The target is an SRPBCC family protein from Comamonadaceae.

Target sequence: MFTVSCVEDMRCSPLAAFGYAGDYANDSAWRRGVLSMAYESGGPVAPGARTREIFRVMGLRTVILAEVTDYTPGRTAFRTVSGPVRCDGSREFCAGPLGTRFTYTLNVRDTGPFRPLEPLISFLLARQVPADLRRLKLRLEAGL

Starting minibinder: MEFLFRYRSRDGKERMVFFRDDEEAMDEYMERNFEEQIEYLKEEVGEEIVEEILEEFEEELED

The two are predicted to dock like this:
Amino acid sequence: MFTVSCVEDMRCSPLAAFGYAGDYANDSAWRRGVLSMAYESGGPVAPGARTREIFRVMGLRTVILAEVTDYTPGRTAFRTVSGPVRCDGSREFCAGPLGTRFTYTLNVRDTGPFRPLEPLISFLLARQVPADLRRLKLRLEAGL
Amino acid sequence: MEFLFRYRSRDGKERMVFFRDDEEAMDEYMERNFEEQIEYLKEEVGEEIVEEILEEFEEELED
Repeated sequence: MFTVSCVEDMRCSPLAAFGYAGDYANDSAWRRGVLSMAYESGGPVAPGARTREIFRVMGLRTVILAEVTDYTPGRTAFRTVSGPVRCDGSREFCAGPLGTRFTYTLNVRDTGPFRPLEPLISFLLARQVPADLRRLKLRLEAGL
Repeated sequence: MEFLFRYRSRDGKERMVFFRDDEEAMDEYMERNFEEQIEYLKEEVGEEIVEEILEEFEEELED
């Protein structure tokens, strides 16, 4: 198991950042490896909403089914609800020196079918998260 | 940028690394340790198998 947490300052309002990066349906635009992310309920994002994510890492594809466990002004969180891949995470959008201070946290409890490769996957994902946040920052600062 | 990574190392100990406003040091640390995990895996399963895995990984990065 492993944890990645990353804080990035972005030149955008917390409301705009939360509206975009707090909506999981936008994840494929900035998170590498997300081939598909959609709400099974059709949306919108809300506590109890369920997501279906198709994620690729190291050439392997997996389906991740998760539930939104927290959705309040400036904060959202999720956890997996089924399947062998177990993770949870949070996104916080606070006022910061450039406009928004974004905190992204991912806890991977079990990599399921990827367990033999977890050491490689942990370092690969740890490298990907900062790059994803840089990509998100550039998109938000450009006005999307 | 602040970056925190908590993981279990090869010796079974939990480790935690933290970087603040030093993306170069962070990137160097992550790349070096990823390469160390590759070398470890080569010792366990053989170089050819790991190279095939890495070719798939490089294709993934290009997507």

Every structure and binding outcome here is a computer prediction, not a measurement.

## Variant 1

We begin with Asp27Pro and Gln37Arg in the binder's first helix, and computed binding falls sharply. Asp27 originally forms a salt bridge with target Arg134, while Gln37 lies against target Pro119, Leu120 and Phe123. The variant cannot be placed reliably. Proline may disrupt the helix and arginine may suit that hydrophobic patch poorly, but we cannot separate the two. The starting design remains the current lead.

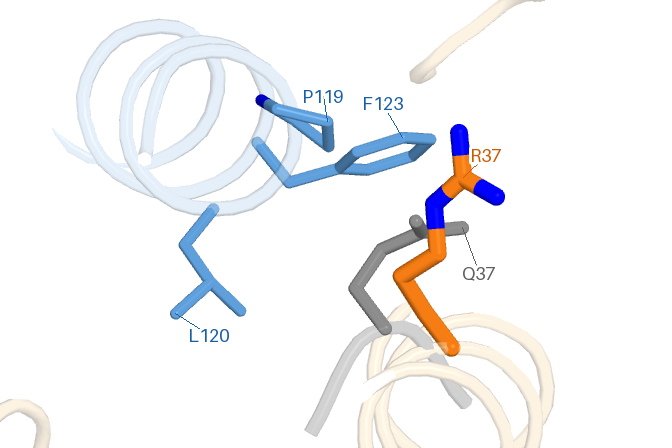
Gln37Arg laid onto the earlier pose by target Pro119, Leu120 and Phe123, with the old side chain gray, the new one orange and target residues blue. The close-ups each come from a single predicted structure, whose polar contacts are dashed; the text follows the consensus of the predictions, so the two can differ.

## Variant 2

Met16Thr, in the binder's second strand, leaves computed binding about level. Neither side chain engages the target consistently, which probably explains the tolerance. We keep methionine.

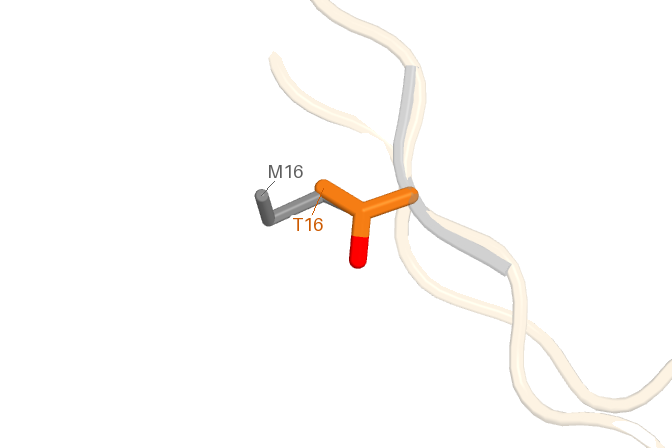
Met16Thr, with no target residue near enough to draw.

## Variant 3

With Phe3Gln and Met30Tyr, the binder is predicted to bind far worse, and its position becomes uncertain. In the current lead, Phe3 on the first strand meets target Val4, Ala126 and Pro130, and Met30 on the first helix meets target Phe123, Ala126 and Arg127. Making one polar and the other bulkier plausibly spoils this shared hydrophobic surface, though either could be responsible.

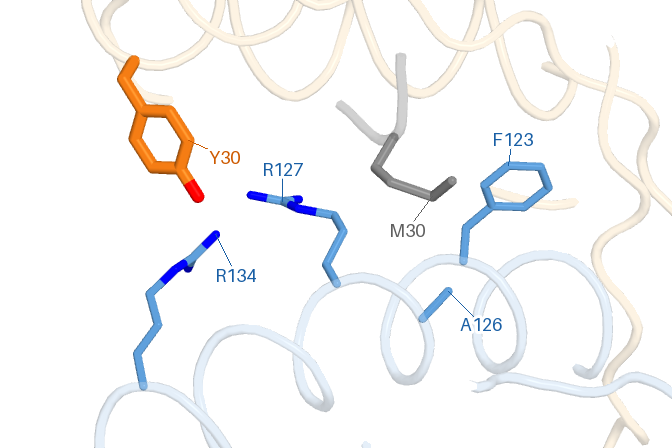
Met30Tyr laid onto the earlier pose beside target Phe123, Ala126, Arg127 and Arg134.

## Variant 4

Next is Arg10Phe, in a binder loop, and computed binding goes up. The arginine has no lasting partner, whereas phenylalanine rests on target Pro119 and Leu120. The ring likely helps by covering these nonpolar side chains, even as binder Phe3 loses touch with target Val4. This becomes the current lead.

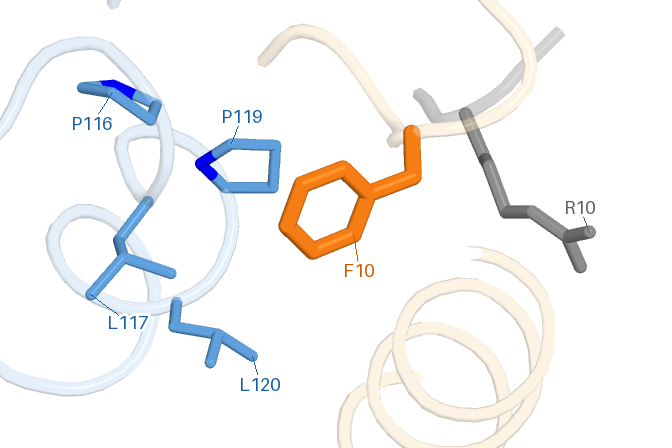
Arg10Phe near target Pro116, Leu117, Pro119 and Leu120.

## Variant 5

Phe57Tyr and Glu60Asp, in the binder's second helix, make little difference to predicted binding. Tyrosine keeps target Leu124 but gives up Met58 and Leu120. Aspartate retains hydrogen bonds to the backbone of target Met58 and Gly59 and adds a salt bridge to target Arg56. Gains and losses may cancel, and neither mutation is kept.

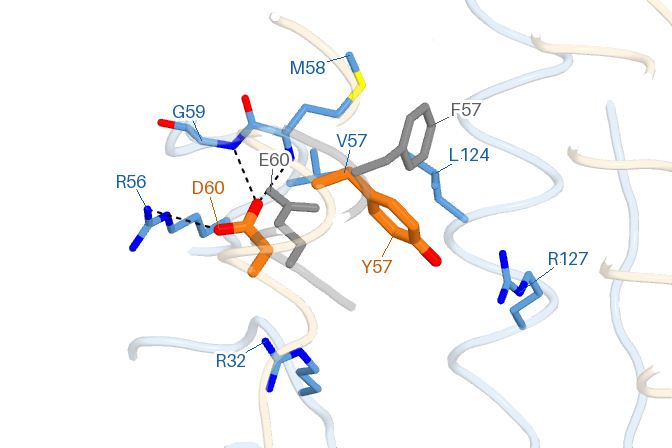
Glu60Asp and Phe57Tyr among target Arg32, Arg56, Val57, Met58, Gly59, Leu124 and Arg127.

## Variant 6

Leu41Ile and Ile53Leu, one in each binder helix, also leave computed binding much as it is. Residue 41 moves from target Leu117 to Pro119 and Leu120, while residue 53 extends from target Leu117 to take in Met58, Leu120 and Leu124. Binder Phe10, however, loses its contacts. The hydrophobic packing seems rearranged rather than improved, and the current lead stays.

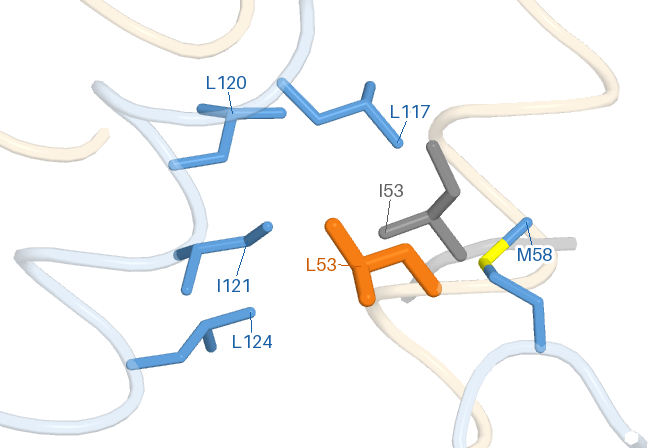
Ile53Leu, with the old binder laid onto the new pose, near target Met58, Leu117, Leu120, Ile121 and Leu124.

## Variant 7

Trimming the binder with Leu4Ala and Asp63Ala has no real effect on predicted binding. Ala4 loses side-chain contact with target Ser5 but keeps the backbone hydrogen bond. At the binder's tail, a salt bridge to target Arg32 gives way to a backbone hydrogen bond. Both side chains look dispensable, but the mutations are not adopted.

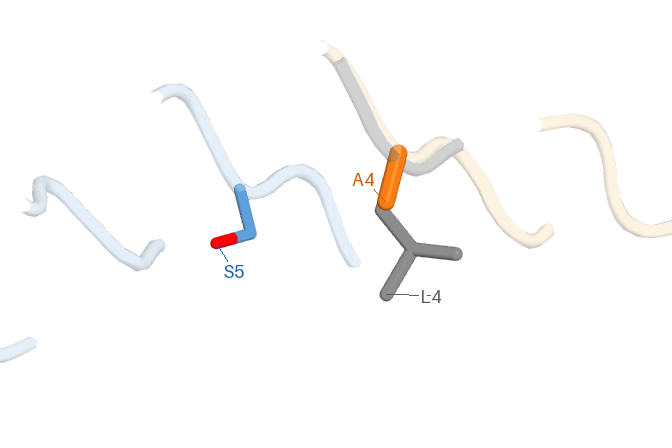
Leu4Ala beside target Ser5.

## Variant 8

Met30Gln, on its own, sends computed binding steeply down. In the current lead this methionine leans on target Phe123, and with glutamine no dependable binding arrangement emerges. The two are similar in length, so the likely problem is a polar amide against a hydrophobic ring. Methionine stays.

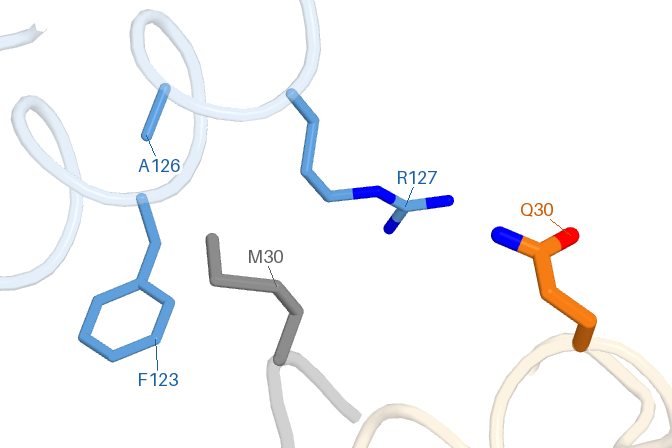
Met30Gln laid onto the earlier pose by target Phe123, Ala126 and Arg127.

## Variant 9

The binder carrying Phe10Leu and Glu56Ile is predicted to bind worse. Leucine does not hold the ring's contacts with target Pro119 and Leu120, while residue 56, in the second helix, touches target Met58 either way. That points toward the smaller loop residue, although binder Phe34 also loses target Phe123 and neither mutation is isolated. Both are dropped.

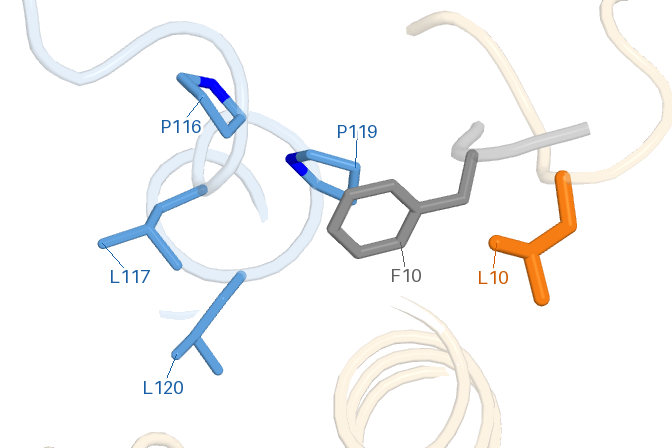
Phe10Leu near target Pro116, Leu117, Pro119 and Leu120.

## Variant 10

Gln37Asn shortens a binder side chain by one carbon, and computed binding drops a long way. Asparagine still reaches target Phe123 but no longer Pro119, and binder Phe10 and Ile38 both lose target Leu120. The chemistry is the same, so length probably matters here, perhaps by supporting the neighboring packing. We keep glutamine.

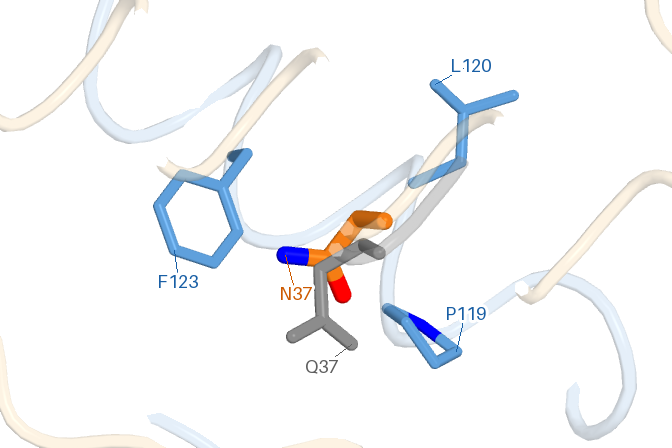
Gln37Asn beside target Pro119, Leu120 and Phe123.

## Variant 11

For Phe57Trp, predicted binding holds roughly steady. The larger ring keeps target Leu124 but loses Met58 and Leu120, and binder Glu60 loses its hydrogen bonds to the target backbone. The contacts do not explain why this costs so little. The current lead is unchanged.

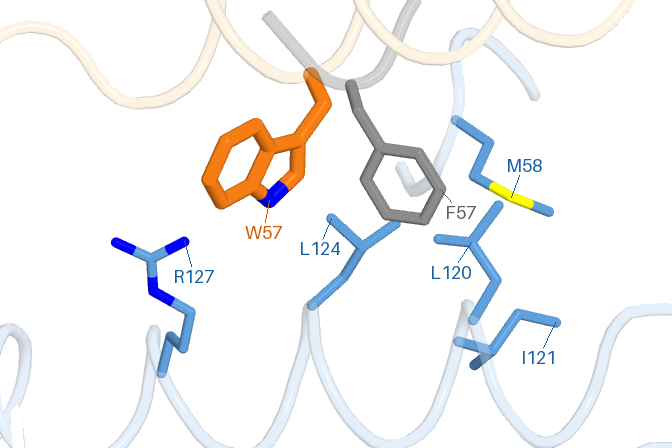
Phe57Trp near target Met58, Leu120, Ile121, Leu124 and Arg127.

## Variant 12

Leu4Tyr and Arg6Tyr, along the binder's first strand, scarcely move computed binding. The backbone hydrogen bonds to target Ser5 and Thr3 persist, and Tyr4 adds a contact with Thr3. Strand pairing works through the main chain, which may be why these side chains can vary. Neither tyrosine is retained.

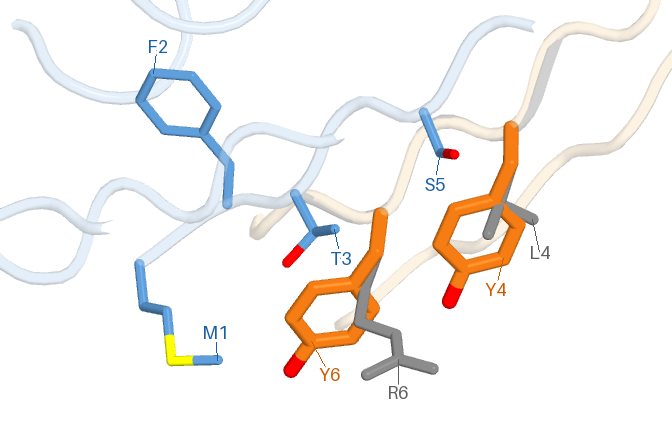
Leu4Tyr and Arg6Tyr alongside target Met1, Phe2, Thr3 and Ser5.

## Variant 13

With Arg20Lys in the binder's second strand and Glu58Leu in its second helix, predicted binding is essentially unchanged. Neither position makes persistent contact with the target before or after, and we set both aside.

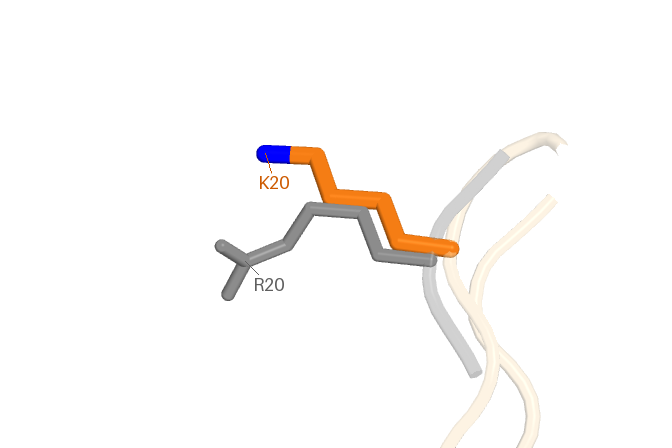
Arg20Lys, with no target residue within drawing range.

## Variant 14

Glu2Ile and Ser9Tyr, at opposite ends of the binder's first strand, are predicted to bind much worse. Ile2 preserves the backbone pairing and contact with target Val7. Ser9 only grazes target Pro119, and tyrosine finds no regular partner. Meanwhile binder Phe10 loses target Leu120, and binder Leu41 loses target Leu117. The bulky tyrosine may disturb the adjoining loop, but it is not tested alone. We discard both.

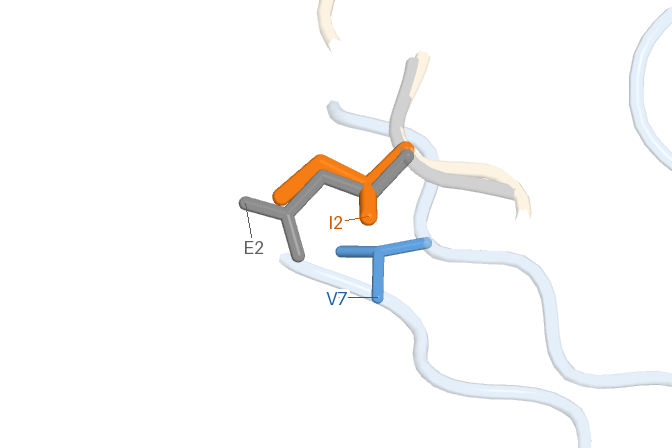
Glu2Ile beside target Val7.

## Variant 15

Now Gln37Asn is paired with Glu60Phe, and computed binding goes far down. Asn37 again misses target Pro119, and binder Phe10 again loses target Leu120. Phe60 trades hydrogen bonds to the backbone of target Met58 and Gly59 for contacts with target Arg32, Gly33, Arg56 and Gln128. Asparagine alone already causes a large fall, so we can say only that phenylalanine does not rescue it. The current lead stands.

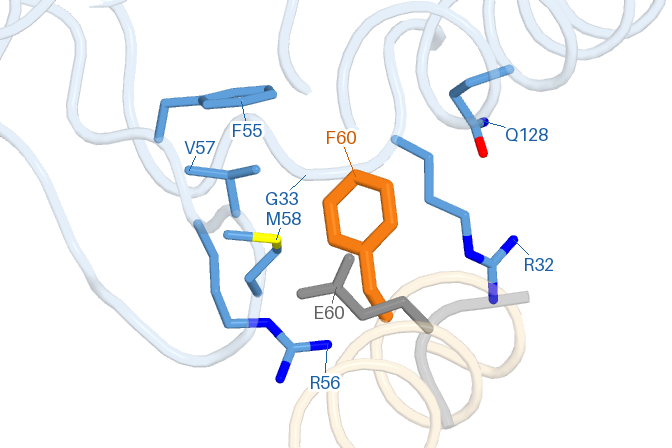
Glu60Phe among target Arg32, Gly33, Phe55, Arg56, Val57, Met58 and Gln128.

## Variant 16

Arg8Phe, in the binder's first strand, brings a large drop in computed binding. The arginine only brushes target Met1 and Pro119, yet the variant has no trustworthy placement. Such light contacts do not account for the loss. Arginine stays.

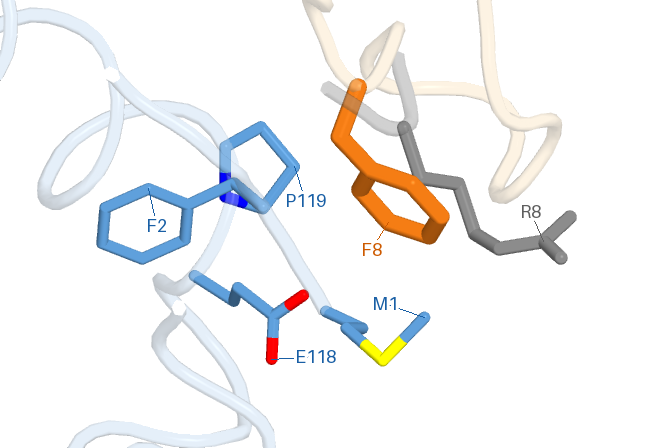
Arg8Phe laid onto the earlier pose near target Met1, Phe2, Glu118 and Pro119.

## Variant 17

With Phe10Glu and Leu41Ala, computed binding goes down. Glutamate merely skims target Pro119 and leaves Leu120, while residue 41 shifts from target Leu117 to Leu120. Both mutations remove hydrophobic bulk from the same patch, so either may contribute, and neither is kept.

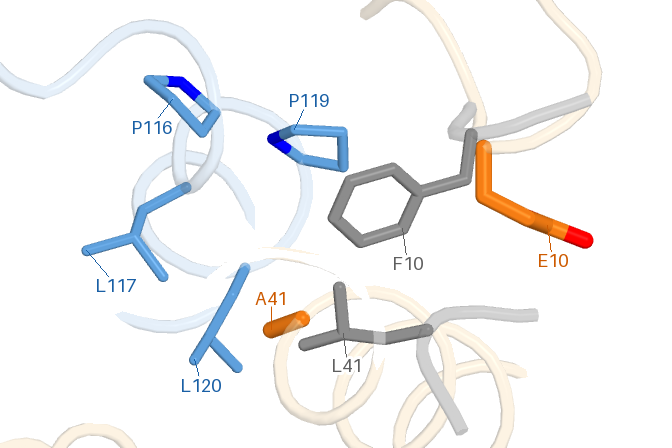
Phe10Glu and Leu41Ala by target Pro116, Leu117, Pro119 and Leu120.

## Variant 18

Tyr29Trp and Gln37Glu, both in the binder's first helix, are predicted to bind better. Tyr29 has no stable target contact, but tryptophan reaches target Phe123. Glu37 stays against Phe123 and lets go of target Pro119, so losing Pro119 is unlikely by itself to explain the asparagine results. Added aromatic contact with unchanged length at 37 is a plausible reason, though the credit belongs to the pair. Both are carried forward.

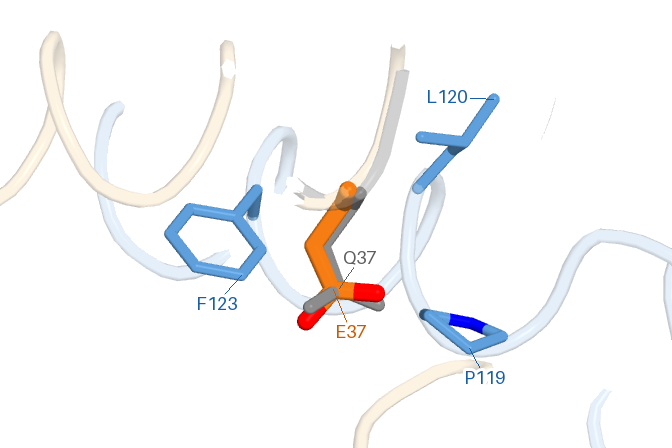
Gln37Glu beside target Pro119, Leu120 and Phe123.

## What the predictions favor

The best design overall combines Arg10Phe, Tyr29Trp and Gln37Glu. It has a confidently modelled interface and is predicted to bind far better than the start.

Final sequence: MEFLFRYRSFDGKERMVFFRDDEEAMDEWMERNFEEEIEYLKEEVGEEIVEEILEEFEEELED

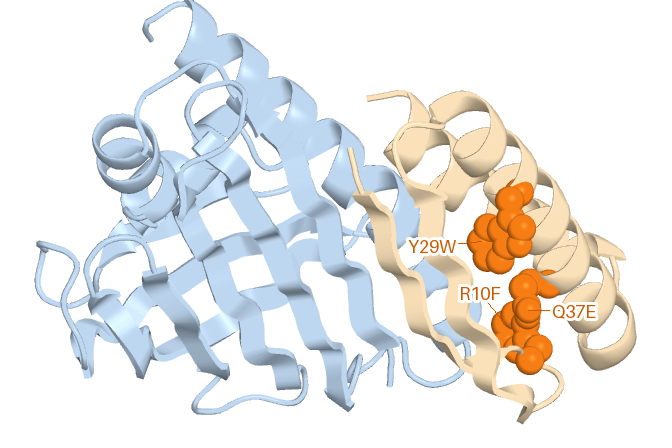
The final complex, with the target pale blue, the binder pale orange and the changed side chains as orange spheres.

The predictions favor a binder that pairs with the target's strand and covers the hydrophobic helix around target Phe123. Binder residues 2, 4 and 6 make the backbone hydrogen bonds, with latitude in the side chains at 4 and 6, while Phe3 and Phe5 supply nonpolar contact with the helix.

Around target Phe123, the binder does best with hydrophobic Met30, aromatics at 7, 29 and 34, and a side chain of glutamine's or glutamate's length at 37. Phenylalanine at binder position 10 suits target Pro119 and Leu120. Position 57 accepts different aromatics against target Leu124. At the edges, binder Glu23 and Asp63 form salt bridges with target Arg134 and Arg32, though the latter appears optional.

The predictions argue against glutamine at binder position 30, asparagine at 37 and phenylalanine at 8. From paired mutations, and so less certainly, they also discourage proline at 27, glutamine at 3, tyrosine at 9 and giving up the ring at 10.